# Editing a nanobody against phosphoribosylglycinamide formyltransferase 1

The target is phosphoribosylglycinamide formyltransferase 1 from Phycisphaerae.

Target sequence: MTTLAVLFSGGGRTVLNLLNKIEDGELNAKIVLAIASKKSISGIDVLADRGLDVAIARQDVDTQEDADNKISAWLNEAKPDLILLCGYLSLLPIEPWMQGKVLNIHPALLPDFGGKGMYGMRVHEAVIAHQKATSGCTVHIVDEEYDHGPTIVQETCEVSSEETPQSLADKVFALECVAYPNAIRMVMQN

Starting nanobody, numbered sequentially along the chain: QVQLVESGGGLVRPGGSLRLSCAASGSTIILYTMGWYRQAPGKQRELVARIDFNDDTDYADSVKGRFTISRDNAKNAVYLQMNSLKPEDTAVYYCNAQSIINKDEEYWGQGTQVTVSS

All structures and outcomes here are computed predictions, and none has been tested experimentally.

## Around the target's D53–Q59 loop

The first variant pairs I100V and K103Y in the binder's CDR3. Per the model, it probably impairs recognition of the target severely. In the starting design, I100 only grazes target D53, while K103 forms a salt bridge with it. Tyrosine cannot supply that charge, but the variant has no reliable pose, and the two effects cannot be separated. The starting design remains the template, the best design so far and the one on which each variant is built.

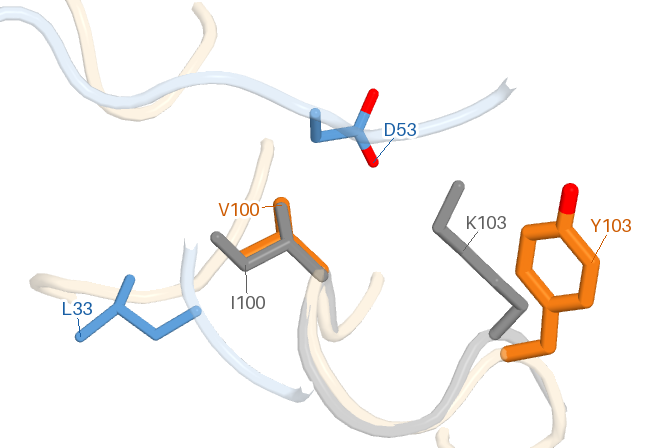
K103Y and I100V near target L33 and D53, with old side chains in gray, new ones in orange and target residues in blue. Here and below, any dashes link polar atoms that lie close in one sampled model; a bond that most other predictions lack is treated as absent in the text.

In the variant combining I30V in CDR1 with N54D in CDR2, the predicted interaction is greatly weakened. Binder I30 normally rests against target A73, W74 and E77. Binder N54 hydrogen-bonds to the backbone of target V54 and I56, lies against A55 and I56, and bonds to Q59 through its own backbone. Aspartate has no side-chain hydrogen-bond donor, which may explain why no convincing complex forms, though I30V could contribute.

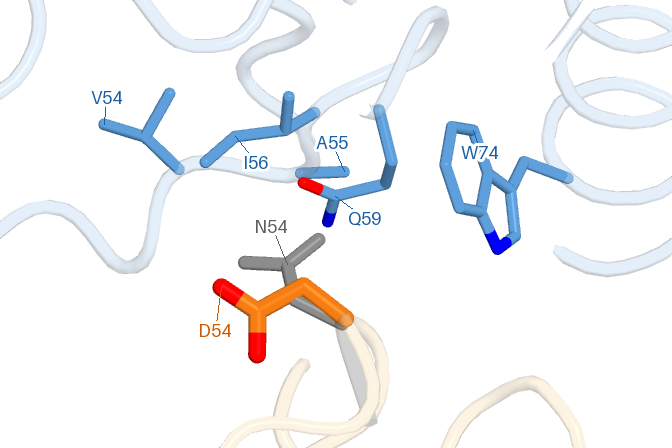
N54D, overlaid on the template's pose, beside target V54, A55, I56 and Q59.

For predicted binding, F53L with N54R is very harmful. The template's F53 covers target D53, V54 and A55. Leucine offers less surface, and arginine is probably too long to reproduce asparagine's close backbone bonds. The model cannot place this variant with confidence, and the pair is dropped.

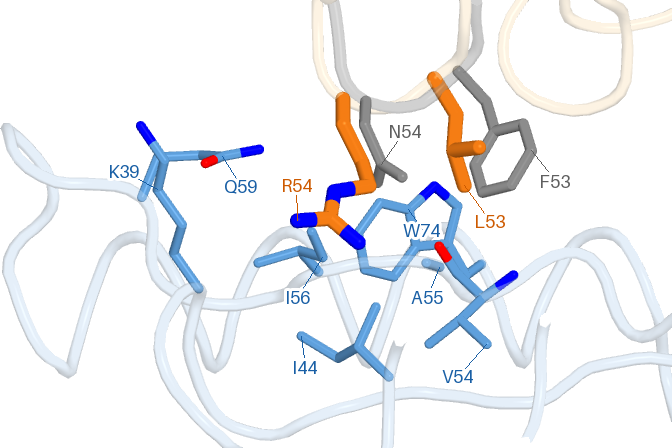
N54R and F53L, overlaid on the template's pose, near target V54, A55, I56 and Q59.

Per the model, S27T with I100M probably leaves recognition intact. Threonine retains a hydroxyl and keeps S27's hydrogen bond to target E77, and binder T28 now bonds to E77 as well. The flexible methionine makes fuller contact with target D53 than isoleucine does. These additions bring no clear gain, so the template stays.

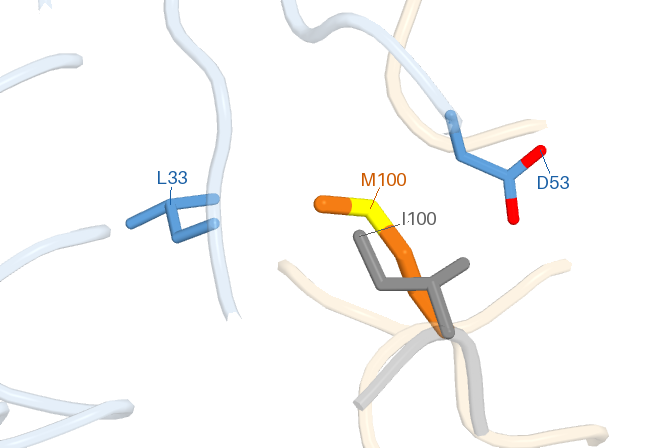
I100M beside target L33 and D53.

In the F53V and K103L variant, the modelled interaction is preserved. The small valine touches only target A55, and leucine gives up the salt bridge to target D53, while the backbone of binder I30 gains a hydrogen bond to target W74. Neither edit is carried forward, but the aromatic ring and the salt bridge both appear dispensable. Loss of charge alone is therefore unlikely to explain the K103Y result.

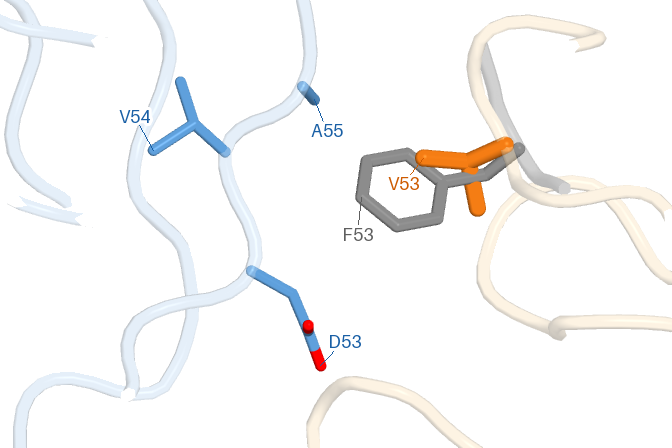
F53V beside target D53, V54 and A55.

## CDR3 and the target's V32–A34 stretch

For predicted binding, I101Y is strongly detrimental. Binder I101 sits against target V32 and A78, a nonpolar contact well suited to isoleucine. With tyrosine there, no dependable pose emerges, perhaps because this version of CDR3 cannot accommodate the larger ring.

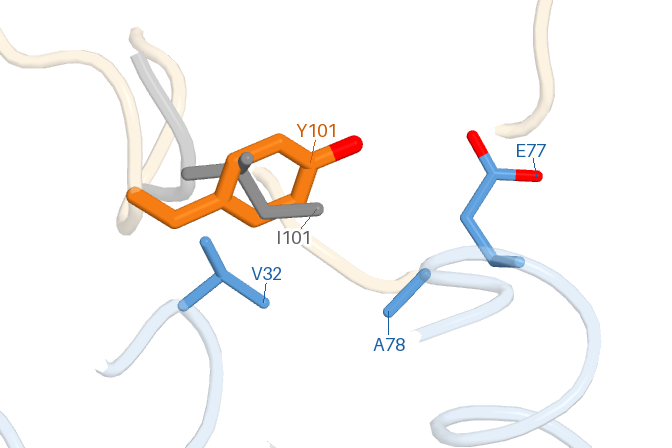
I101Y near target V32, E77 and A78.

Per the model, I100V with I101Y probably enhances recognition greatly. Y101 leaves target A78, lies against V32, L33 and D53, and hydrogen-bonds to the backbone of A34 and D53. Tyrosine suits this site because it combines a broad ring with a polar tip. V100 now presses against target D53, and binder T28 gains a hydrogen bond to target E77.

This variant differs from the previous one only at position 100, so the tyrosine's benefit depends on its neighbor. The smaller valine may give the loop room to seat the ring. Both edits enter the template.

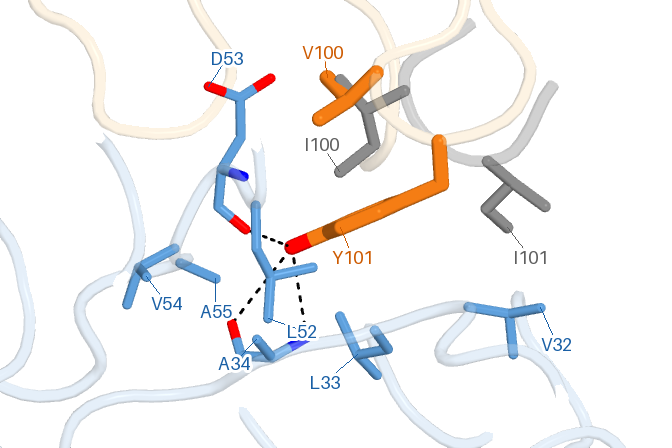
I101Y and I100V with target V32, L33, A34 and D53.

In the variant carrying L31I and Y101I, the predicted interaction is much weaker. Back at position 101, isoleucine touches only target A78, and the tyrosine's backbone bonds are gone. In CDR1, I31 keeps target W74 and E77 but loses leucine's contact with A78. Binder T28 now touches target E77 without bonding to it, and binder I30 loses contact with E77. Removing the tyrosine is a plausible cause, although CDR1 suffers too.

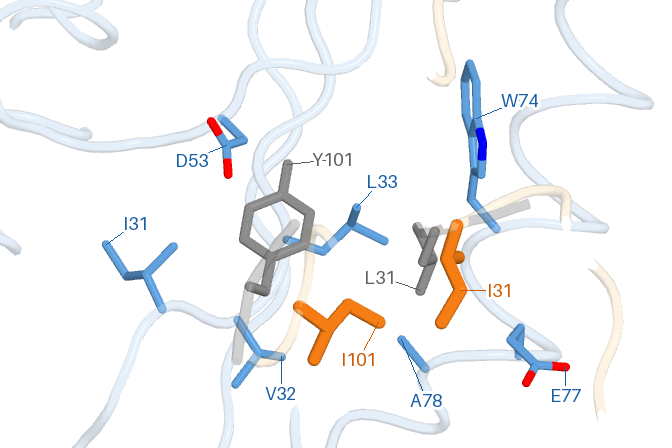
Y101I and L31I near target V32, L33, D53, W74, E77 and A78.

## CDR1 at the helix and CDR2 at the loop

For modelled binding, F53L with N54V is very damaging, and no trustworthy pose remains. Valine's side chain cannot make asparagine's hydrogen bonds to the backbone of target V54 and I56. Since position 53 has already tolerated a smaller aliphatic residue, N54V is the likelier culprit, though it is not tested alone here.

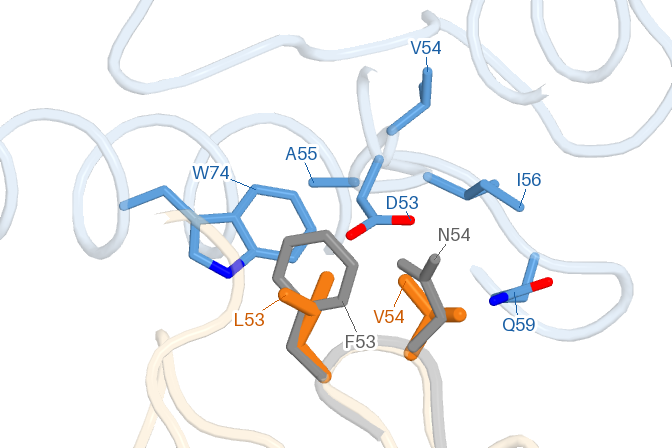
N54V and F53L, overlaid on the template's pose, beside target D53, V54, A55 and I56.

Per the model, T28R probably impairs recognition severely. The template's T28 hydrogen-bonds to E77 on the target's helix. Arginine might seem a natural partner for glutamate, yet the variant finds no well-defined position on the target. The site may need a short hydroxyl-bearing side chain at close range more than a complementary charge.

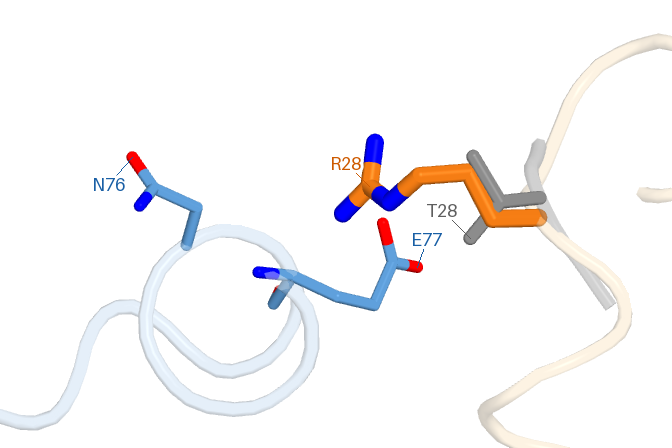
T28R, overlaid on the template's pose, near target N76 and E77.

In the I30F and L31P variant, the computed interaction is sharply weakened. Together, binder I30 and L31 cover target A73, W74, E77 and A78. Phenylalanine adds bulk against this helix, while proline constrains the backbone and removes leucine's reach. Either could account for the lack of a credible pose.

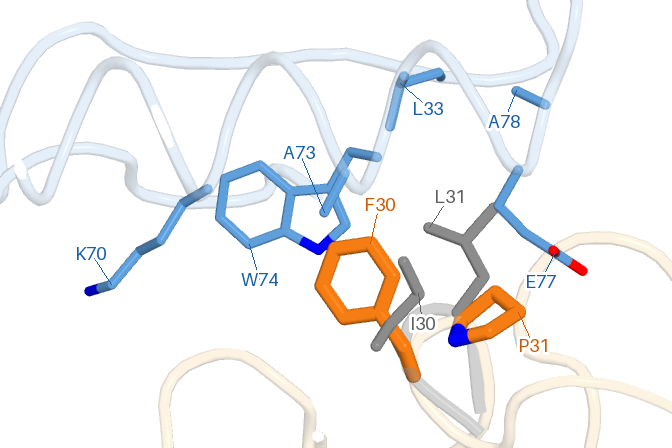
I30F and L31P, overlaid on the template's pose, against target A73, W74, E77 and A78.

For predicted binding, N54K with Y101V is highly unfavorable. The template's N54 bonds to the backbone of target V54 and I56, and its Y101 to that of A34 and D53. Lysine is long and charged, and valine is short and nonpolar. The pose becomes uncertain, plausibly because both anchors are disturbed at once.

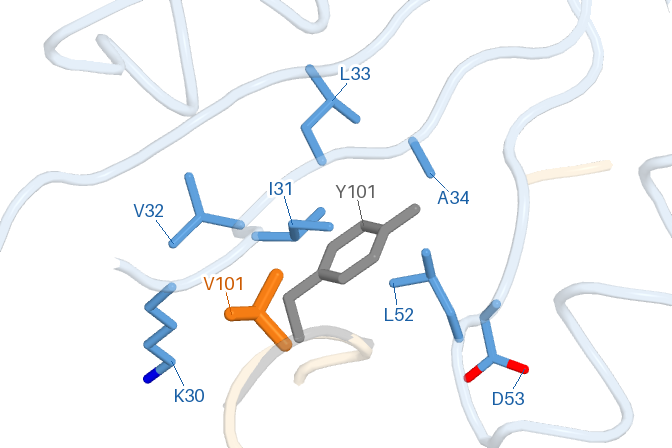
Y101V, overlaid on the template's pose, near target V32, L33, A34 and D53.

Per the model, L31N with N54F probably impairs recognition badly. The pair puts a polar amide where leucine meets target W74 and A78, and a nonpolar ring where asparagine bonds to the target's backbone. Each looks chemically mismatched, but with no reliable complex to inspect, their shares of the loss are unknown.

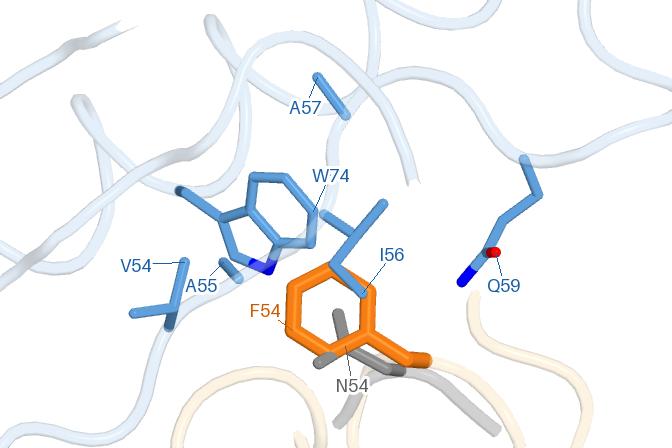
N54F, overlaid on the template's pose, beside target V54, A55, I56 and Q59.

In the L31P variant, the predicted interaction is greatly weakened, again without a settled pose. Proline is thus enough to cause a large loss without I30F. It probably cannot reproduce leucine's fit against target W74, E77 and A78, and it may also distort CDR1.

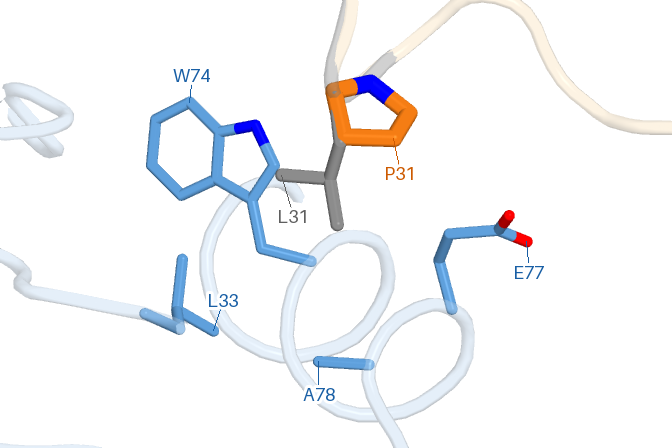
L31P, overlaid on the template's pose, near target W74, E77 and A78.

## The CDR2 loop and neighboring contacts

For predicted binding, D55G in CDR2 is beneficial. Neither the aspartate nor the glycine makes a lasting contact with the target, so contacts do not explain the gain. Glycine may let the loop adopt a more comfortable shape next to binder N54, or removing a negative charge may help. D55G joins the template.

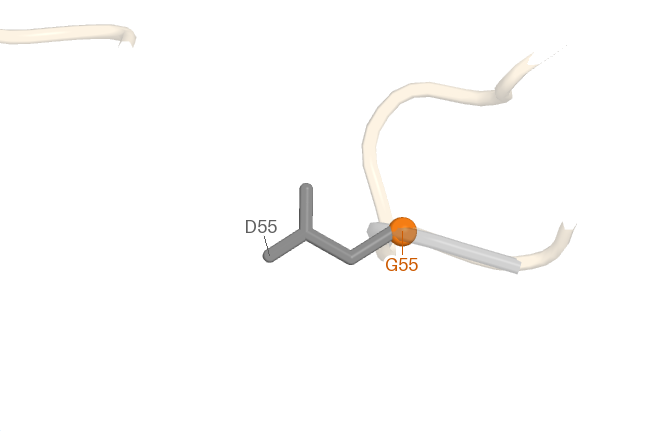
D55G, with no target residue close enough to be drawn.

Per the model, I30G with F53I probably enhances recognition. Glycine gives up isoleucine's packing against target A73, W74 and E77, but keeps a backbone hydrogen bond to W74 and adds one to E77. Binder L31 also gains a backbone bond to target E77, and T28 settles against that residue, while S27 loses its bond to it. In CDR2, I53 keeps only the contact with target A55.

Removing the side chain at position 30 may let CDR1 approach the helix more closely, although neither edit can be credited alone. Both are carried forward.

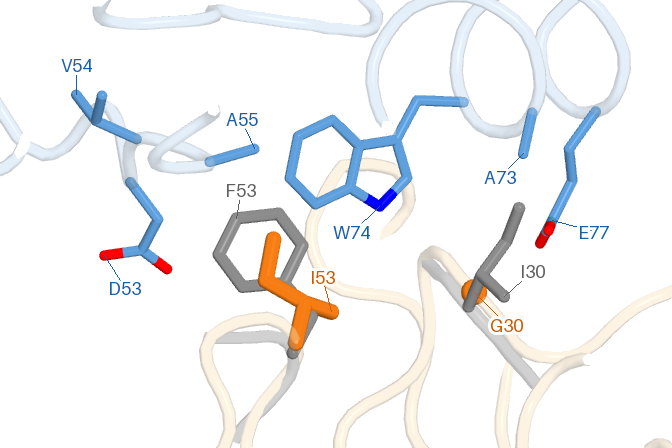
I30G and F53I with target D53, V54, A55, A73, W74 and E77.

In the N54F variant, the modelled interaction is far weaker, and the binder has no dependable pose. Here the edit stands alone, so it accounts for the loss. Phenylalanine is bulkier than asparagine and cannot hydrogen-bond to the backbone of target V54 and I56. This supports the inference that replacing N54 also hurts the earlier paired variants. The template keeps its asparagine.

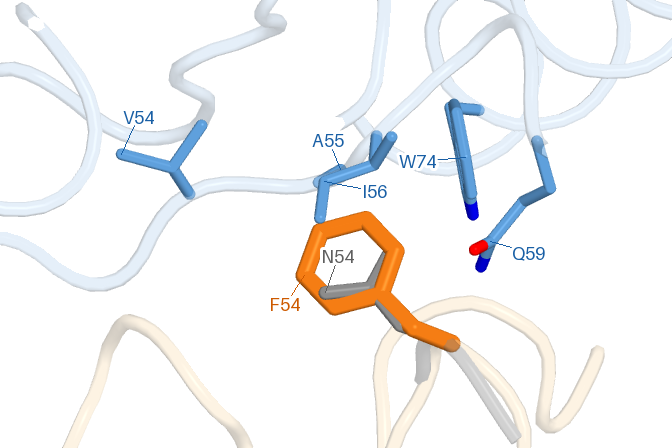
N54F, overlaid on the template's pose, near target V54, A55, I56 and Q59.

## What this target wants from a binder

The best design carries I30G, F53I, D55G, I100V and I101Y. Its interface is modelled with confidence, and its predicted binding is far better than that of the starting nanobody.

Final sequence: QVQLVESGGGLVRPGGSLRLSCAASGSTIGLYTMGWYRQAPGKQRELVARIDINGDTDYADSVKGRFTISRDNAKNAVYLQMNSLKPEDTAVYYCNAQSVYNKDEEYWGQGTQVTVSS

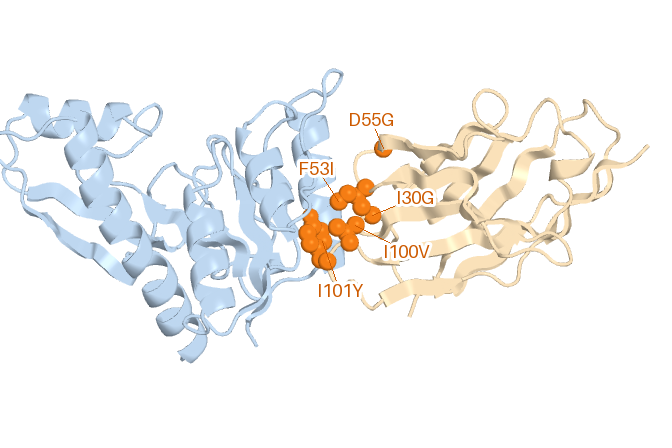
The whole final complex, with the target in pale blue, the binder in pale orange and the side chains that differ from the start as orange spheres.

The predictions favor a binder that hydrogen-bonds to the target's exposed backbone. In CDR2, that means asparagine at position 54, facing target V54 and I56. Every variant that replaces it fares much worse, whether the substitute is acidic, basic, aliphatic or aromatic. Beside it, a branched aliphatic residue at 53 is enough to cover target A55, and glycine is preferred to aspartate at 55.

In CDR3, the predictions favor tyrosine at 101 together with valine at 100. In the final model, the tyrosine lies against target V32, L33, L52 and D53 and bonds to the backbone of A34 and D53. Binder N102 adds a hydrogen bond to target K30. Binder K103 keeps its salt bridge with target D53, although that pairing appears optional in the starting design.

At the target's helix, the favored CDR1 has threonine at 28 to bond with E77, glycine at 30 with its backbone bonded to W74 and E77, and leucine at 31 against W74, E77 and A78. The clearest things to avoid, according to the predictions, are arginine at 28, proline at 31, replacement of the asparagine at 54, and tyrosine at 101 while isoleucine remains at 100.